Q: The target is prefoldin subunit 2: MSNTSSGKGTKSKSNEEVFAGFQTLRNEQRQLANKISELEMDLNEHKIVIETLQAVEPKRKCFRMIGGVLVERTVAEILPELETNLERLPSAIQTLNEQLAHKGQEINDYIEKHDIRVQRGAQQPTEAPSQDSPNAKSNVLVASG
The starting binder is an antibody Fv: VH: DVQLQESGPSLVKPSQTLSLTCSVTGDSISNGAWSWIRKFPGNRLEYMGYVSSEDYTKYNPSLKSRISITRDTSKNQYYLDLNSVTTEDTATYYCANRKLYYWGQGTLVTVSA VL: DIVLTQSPATLSVTPGNSVSLSCRASQSVSLLLHWYQQKSHESPRLLIKYANTLLSGIPSRFSGSGSGTDFTLSINSVETEDFGMYFCQQTKSGKWTFGGGTKLEIK

Co-folded model of the target and the binder:
């Protein structure tokens, strides 16, 4: 295959290799979406727990799971730890959202490079995604049309 | 709907105790925690403290020796007592739930000889 | 004490324009930063909890951002009903404090 700056050196890939590459990108996108959803639920849980514990006497005893061991703690000990975790979650979520946006662009570039579904006549047969899990679908969607 | 209403004197002399009542309707003060906030002339807000459903109190340290927040669940009321007031305690006093989602309308208390 | 510094102290705006109000904390307050509006002769109203969570019934033109020490309240396309005082408040464990406020007024 001659690659004298023609930019056509990848035309020799088989259809199986092209679709396998596409599936890899789609899987990576789905994994990012699932992680974002998990962290968003964790963020909301932290807000609820902090709100609850702020109304409770600081010396009140609670139990916390640390490394598989149930450890007795007080509200005064737990609140600062939860507040610290709460602060870390938004930046982690933002980083993953940026990666998700880049993955979406990468998938679009892959589609154009390999001329996949350029005419976009395809539509999903189901009105709703076949798995309408909040974790998997509503946050990240690769348009297959 | 939850409503809070402050009541008490609008004028208090220096060195006296400022006593206010918050009457709550639409929810029971047996649940949650209930707070007092004040707004000074010049729009500065100060969180004074709260009383919880277990009668735990938390007070602003700057008021600790002078403030008492108590409640009477049978009347669905809670109270502010601020001892030894000076003219610097002149402010609009608000009752509110601890989360500050529901506020009373506020009552201006002037401390003047 | 955690000091919350709000800037500017006064912000004049023509209705229809967008504005941003700043709240800076003297040390990290995590996401435990909340925004209130107070119009003349009214009690404060909670707009946003935890830096960016808009309360039910608050218009979507309001939004919040930030974490740690630097926070912003944004009002997209200010309406005449939005004029008044805006306060930030932190609720990190320890003493809760309010910022000094920003007055939003008609230009």
């Amino acid at each position: 295959m001659s690659n004298t700056s023609s930019g056509k050196g990848t035309k020799s890939k088989s259809n199986e290799e092209v679709f396998a590459g596409f599936q890899t990108l789609r899987n990576e996108q789905r994994q990012l979406a699932n992680k974002i959803s998990e962290l968003e639920m964790d963020l909301n849980e932290h807000k609820i727990v902090i709100e609850t514990l702020q109304a409770v006497e600081p010396k009140r005893k609670c139990f916390r799971m640390i490394g598989g061991v149930l450890v007795e703690r007080t509200v005064a000990e737990i609140l600062p730890e939860l507040e610290t975790n709460l602060e870390r979650l938004p930046s982690a979520i933002q980083t993953l959202n940026e990666q998700l946006a880049h993955k979406g662009q990468e998938i679009n570039d892959y589609i154009e490079k390999h001329d996949i579904r350029v005419q976009r006549g395809a539509q999903q047969p189901t009105e709703a995604p076949s798995q309408d899990s909040p974790n998997a679908k509503s946050n990240v969607l690769v348009a297959s049309g | 709907d939850v409503q809070l209403q402050e009541s008490g004197p609008s004028l208090v002399k220096p060195s006296q105790t400022l006593s206010l009542t918050c009457s709550v309707t639409g929810d029971s003060i047996s649940n949650g925690a209930w707070s007092w906030i004040r707004k000074f002339p010049g729009n500065r807000l100060e969180y004074m403290g709260y009383v919880s459903s277990e009668d735990y109190t938390k007070y602003n340290p700057s008021l600790k020796s002078r403030i008492s927040i108590t409640r009477d669940t049978s009347k669905n009321q809670y109270y502010l007592d601020l001892n030894s007031v000076t003219t610097e305690d002149t402010a609009t006093y608000y009752c509110a739930n601890r989360k500050l989602y529901y506020w009373g309308q506020g009552t201006l208390v002037t401390v003047s000889a | 004490d955690i000091v919350l510094t709000q800037s500017p102290a006064t912000l004049s705006v023509t209705p229809g324009n967008s504005v941003s109000l700043s709240c800076r904390a003297s040390q990290s307050v995590s996401l435990l930063l909340h925004w209130y509006q107070q119009k003349s002769h009214e009690s404060p109203r909670l707009l946003i909890k935890y830096a960016n969570t808009l309360l039910s019934g608050i218009p979507s033109r309001f939004s919040g951002s930030g974490s740690g020490t630097d926070f912003t309240l944004s009002i997209n396309s200010v309406e005449t009903e939005d004029f008044g005082m805006y306060f930030c408040q932190q609720t990190k464990s320890g003493k809760w404090t309010f910022g000094g406020g920003t007055k939003l007024e008609i230009k």
Where do they meet?

A: On the target's helical stretches around K47 to Q54 and L79 to P90, and its loop from A55 to R60. Nothing here is measured in a lab: the structures and the effect of each replacement are computed predictions. Numbering is sequential along each chain. Binder residues are marked VH or VL, and unmarked ones are the target's. Each step is compared with the template, the best design so far.

Q: What comes of VH S52N with VH T57S?

A: They are predicted to stabilize the complex and enter the template. VH S52 only grazes A55, whereas asparagine hydrogen-bonds to its backbone. That longer reach may explain the gain, since VH position 57 makes no lasting contact.

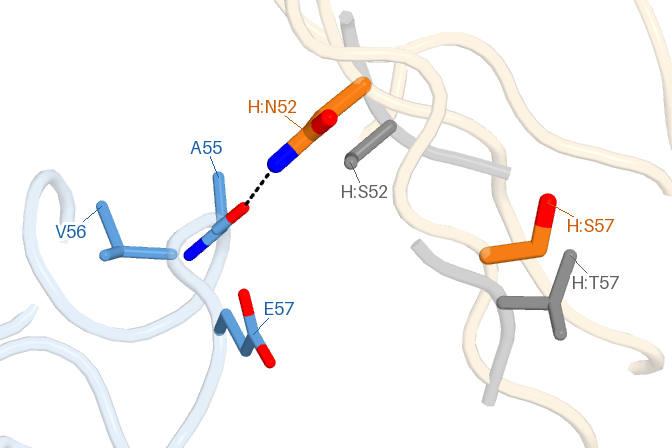
VH S52N and VH T57S near A55, V56 and E57, with old side chains gray, new ones orange and target residues blue. These views use one predicted model apiece and draw its polar contacts as dashes; some don't hold up in repeat predictions, and the text doesn't count them.

Q: And VH Y50I with VL L32F?

A: The prediction is a less stable complex, so the template stays. The phenylalanine adds packing on I50, but isoleucine loses the tyrosine's hydrogen bond to the Q54 backbone. VL S28 and VL S30 also lose their hydrogen bonds around E83 and E87.

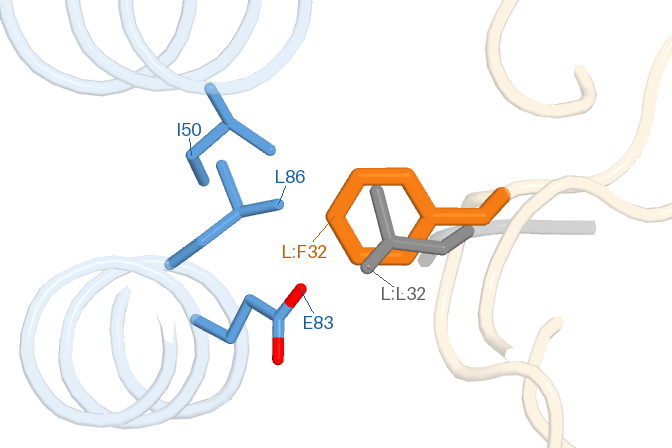
VL L32F beside I50, E83 and L86.

Q: What about VL S30N with VL L31Y?

A: This step is predicted to destabilize the complex greatly and is dropped. Asparagine loses the serine's bonds to the E83 and E87 backbone. The leucine rests on L86 and P90, while the tyrosine trades L86 for K47. Larger side chains may unseat this loop.

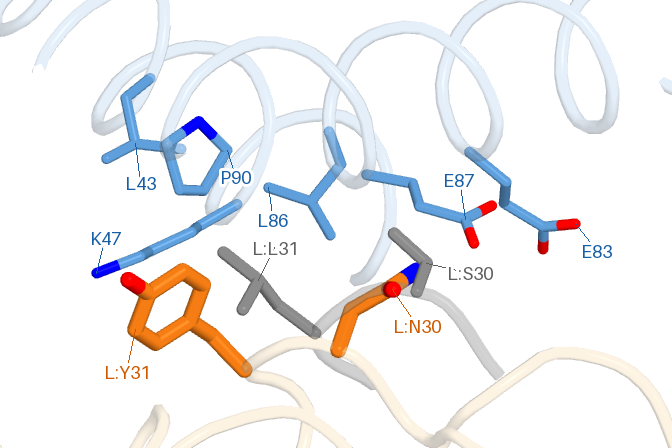
VL S30N and VL L31Y near K47, E83, L86, E87 and P90.

Q: How do VL S30K and VL Y50N fare?

A: They are expected to destabilize the complex, and neither is kept. Lysine gains a salt bridge to E83 and hydrogen bonds to P80 and T84, but loses the serine's backbone bonds. Asparagine hardly reaches K47, which the tyrosine both lies against and hydrogen-bonds to.

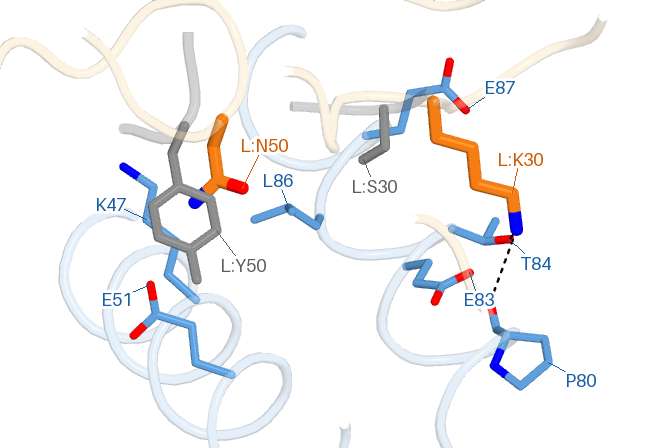
VL S30K and VL Y50N with K47, P80, E83, T84 and E87.

Q: What happens with VH K58G, VL T53E and VL T91S?

A: Together they are predicted to stabilize the complex, giving a new template. Glutamate turns the threonine's hydrogen bond with K47 into a salt bridge with packing. This charge pairing is a plausible cause, though not isolated: VH position 58 has no steady contact, and VL position 91 bonds to Q54 through its backbone either way.

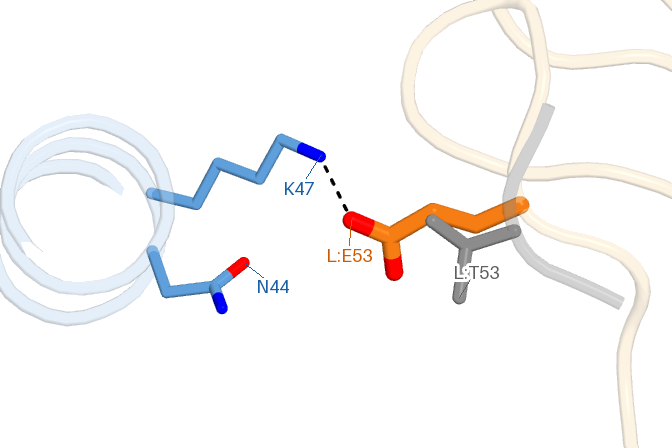
VL T53E beside N44 and K47.

Q: And VH Y56I with VL S91T?

A: A large destabilization is predicted, so the template stands. The tyrosine spans E57 and P58, while isoleucine reaches only E57. Aromatic rings pack well on proline, so losing P58 is the likelier cause, as VL position 91 keeps its bond to Q54.

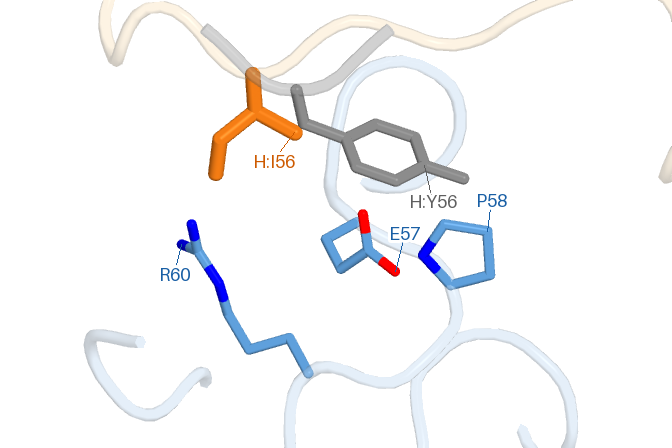
VH Y56I near E57, P58 and R60.

Q: What do VL K92Y and VL S93L do?

A: Predicted stability is essentially unchanged, and they are not adopted. Where lysine only brushes E83, tyrosine lies against it and hydrogen-bonds to T84. Leucine shifts packing from L79 to P80 and loses the serine's side-chain bond to E83. Gains and losses may cancel.

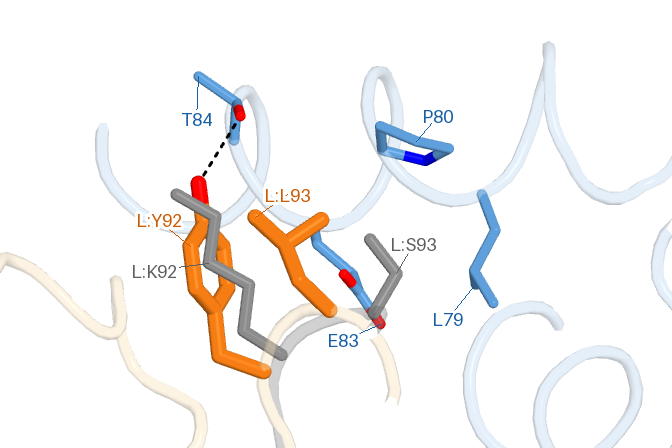
VL K92Y and VL S93L with L79, P80, E83 and T84.

Q: How about VH R98F with VL W96F?

A: The pair is predicted to stabilize the complex and joins the template. VH F98 exchanges the arginine's hydrogen bond to the Q54 backbone for packing on Q54 and A55, while VL F96 gives up most of the tryptophan's contact with Q54. VH Y50 also gains a bond to the A55 backbone, and VL L32 reaches I50. The two rings may fit this spot better together.

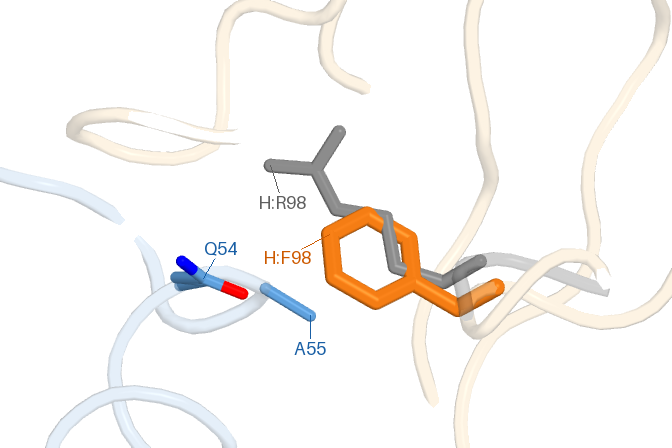
VH R98F beside Q54 and A55.

Q: What follows from VH Y50F and VL G94E?

A: They destabilize the modelled complex and are set aside. Phenylalanine still covers A55 but lacks the hydroxyl that bonds to its backbone. The glutamate finds no steady partner where glycine skims Q54, and VL S93 loses its backbone bond to E83. Either replacement could be responsible.

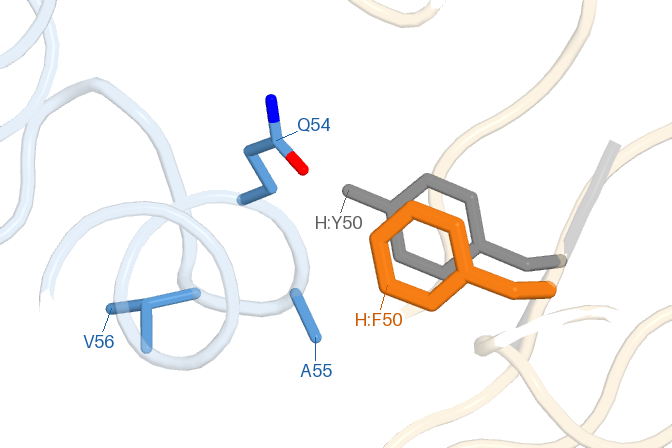
VH Y50F near Q54, A55 and V56.

Q: And VH Y56F, VL S28G and VL L32P?

A: These are predicted to destabilize the complex, leaving the template as it is. Phenylalanine preserves the packing on E57 and P58, which points toward the VL replacements. Glycine loses the serine's bond to E87, and proline keeps L86 but gives up I50 and E83.

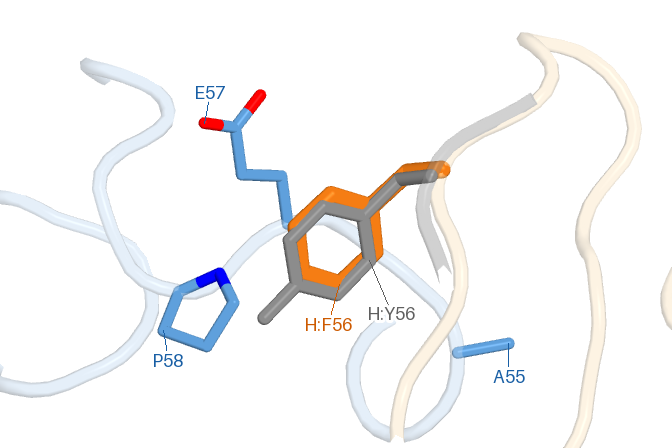
VH Y56F with A55, E57 and P58.

Q: What about VL S30L, VL L31Q and VL S93Y?

A: Predicted stability falls, so none is carried forward. Leucine cannot make the serine's bonds to the E83 and E87 backbone, and the polar glutamine loses L86. Tyrosine rests on P80 and E83 but forfeits a side-chain hydrogen bond to E83.

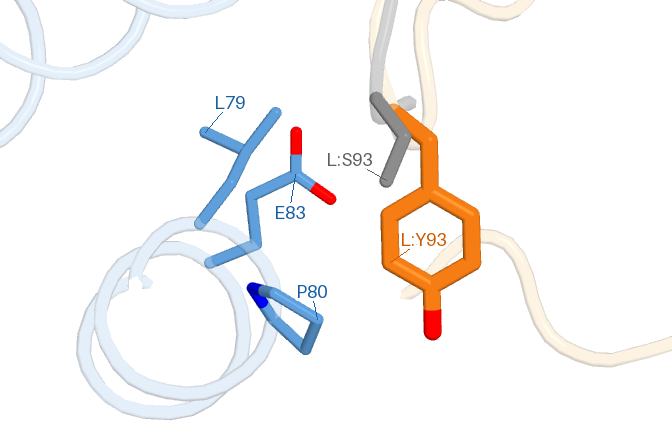
VL S93Y beside L79, P80 and E83.

Q: How does VH Y50D with VL S28D turn out?

A: It is predicted to destabilize the complex severely and is discarded. The binder cannot be placed reliably, so its new contacts are unknown. One aspartate removes the ring on A55, and the other replaces a hydrogen-bond partner of E87 with a charge that may repel it.

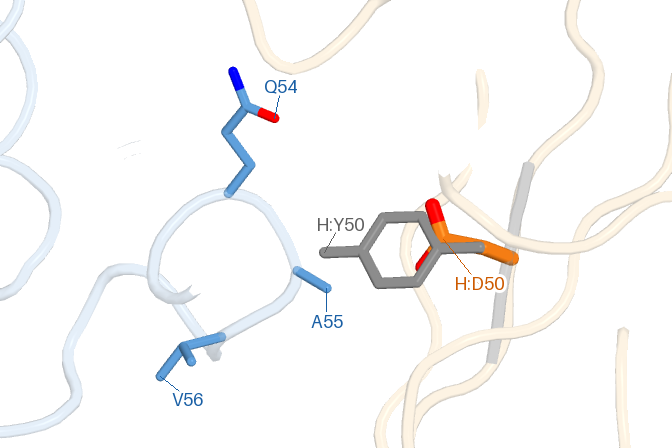
VH Y50D laid onto the template's pose, near Q54, A55 and V56.

Q: And VL S30Y with VL Y50W?

A: The computed effect is about neutral, and the template is retained. Tyrosine swaps the serine's backbone bonds for packing across E83, T84, L86 and E87. Tryptophan keeps K47 and adds I50, E51 and L86. Broader packing may make up for the lost hydrogen bonds.

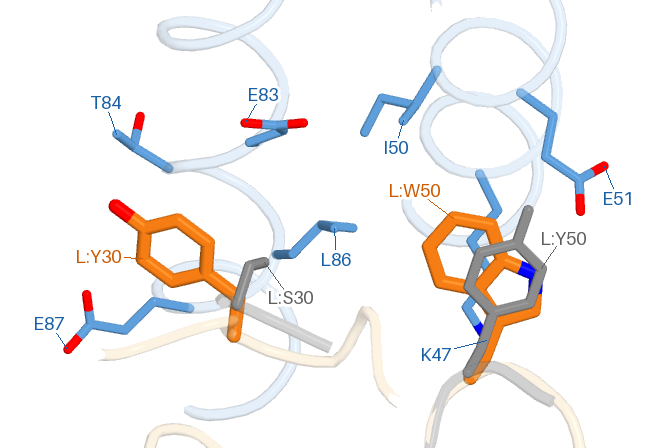
VL S30Y and VL Y50W with K47, I50, E51, E83, T84, L86 and E87.

Q: What comes of VH Y50D with VL L31H?

A: Strong destabilization is predicted, and both are left out. No trustworthy arrangement emerges to explain it. In the template, the tyrosine holds A55 and the leucine covers L86 and P90, nonpolar surfaces that probably suit aspartate and histidine poorly.

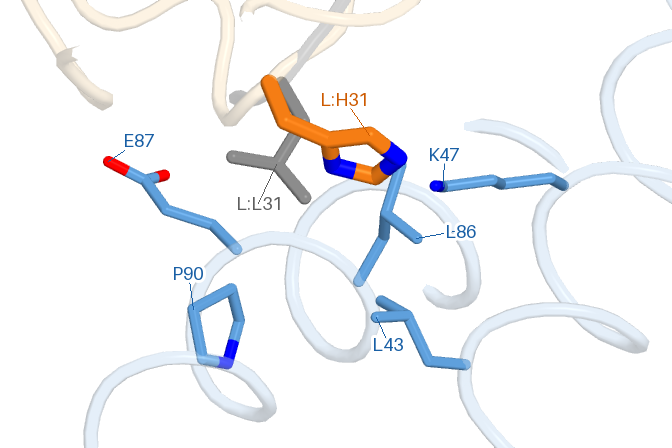
VL L31H laid onto the template's pose, near K47, L86, E87 and P90.

Q: What do VL Y50R and VL G94R do?

A: They are predicted to destabilize the complex sharply and are not kept. VL R50 forms a salt bridge with E51 but puts positive charge beside K47, where the tyrosine is neutral. VL R94 gains packing on P58 and bonds to the Q54 and V56 backbone, yet VL L31 loses L86 and VL L32 loses I50 and E83. Repulsion and lost packing may outweigh the new bonds.

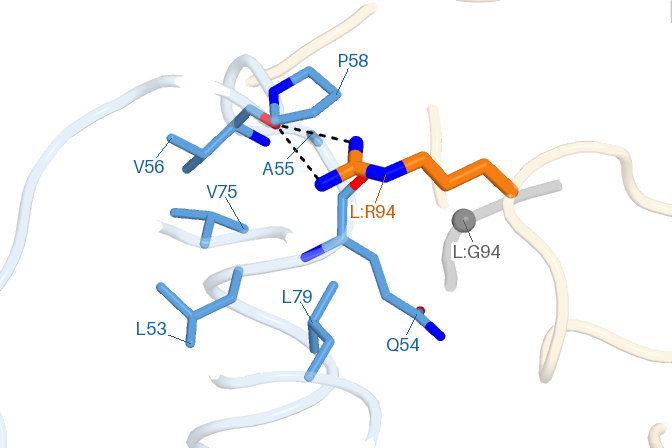
VL G94R near Q54, A55, V56 and P58.

Q: Which design is best overall?

A: The template carrying VH S52N, VH T57S, VH K58G, VH R98F, VL T53E, VL T91S and VL W96F. Its interface is modelled with confidence, and its complex is predicted to be far more stable than the starting one.
Its sequence is: VH: DVQLQESGPSLVKPSQTLSLTCSVTGDSISNGAWSWIRKFPGNRLEYMGYVNSEDYSGYNPSLKSRISITRDTSKNQYYLDLNSVTTEDTATYYCANFKLYYWGQGTLVTVSA VL: DIVLTQSPATLSVTPGNSVSLSCRASQSVSLLLHWYQQKSHESPRLLIKYANELLSGIPSRFSGSGSGTDFTLSINSVETEDFGMYFCQQSKSGKFTFGGGTKLEIK

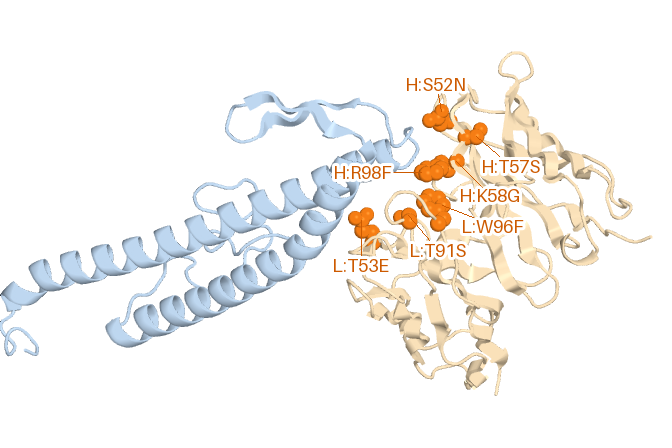
The whole final complex, with the target pale blue, the binder pale orange and side chains that differ from the start as orange spheres.

Q: What does this target want from a binder?

A: Along Q54 to P58, the predictions favor aromatic packing from VH Y50, VH Y56 and VH F98, with VH Y50 and VH N52 hydrogen-bonding to the A55 backbone. They favor opposite charges too: VL E53 for K47, VH K99 for E51 and VH E54 for R60, with an uncharged ring at VL position 50 against K47.

Around E83 and E87, they favor small hydrogen-bonding side chains at VL S28, VL S30 and VL S93, although some bulkier pairs break even. VL L31 and VL L32 supply nonpolar cover for I50, L86 and P90.

The predictions argue against replacing VH Y50 or either leucine, removing the ring at VH position 56, and placing like charges beside K47 or E87. Since every step combines replacements, each preference at a single position remains an inference.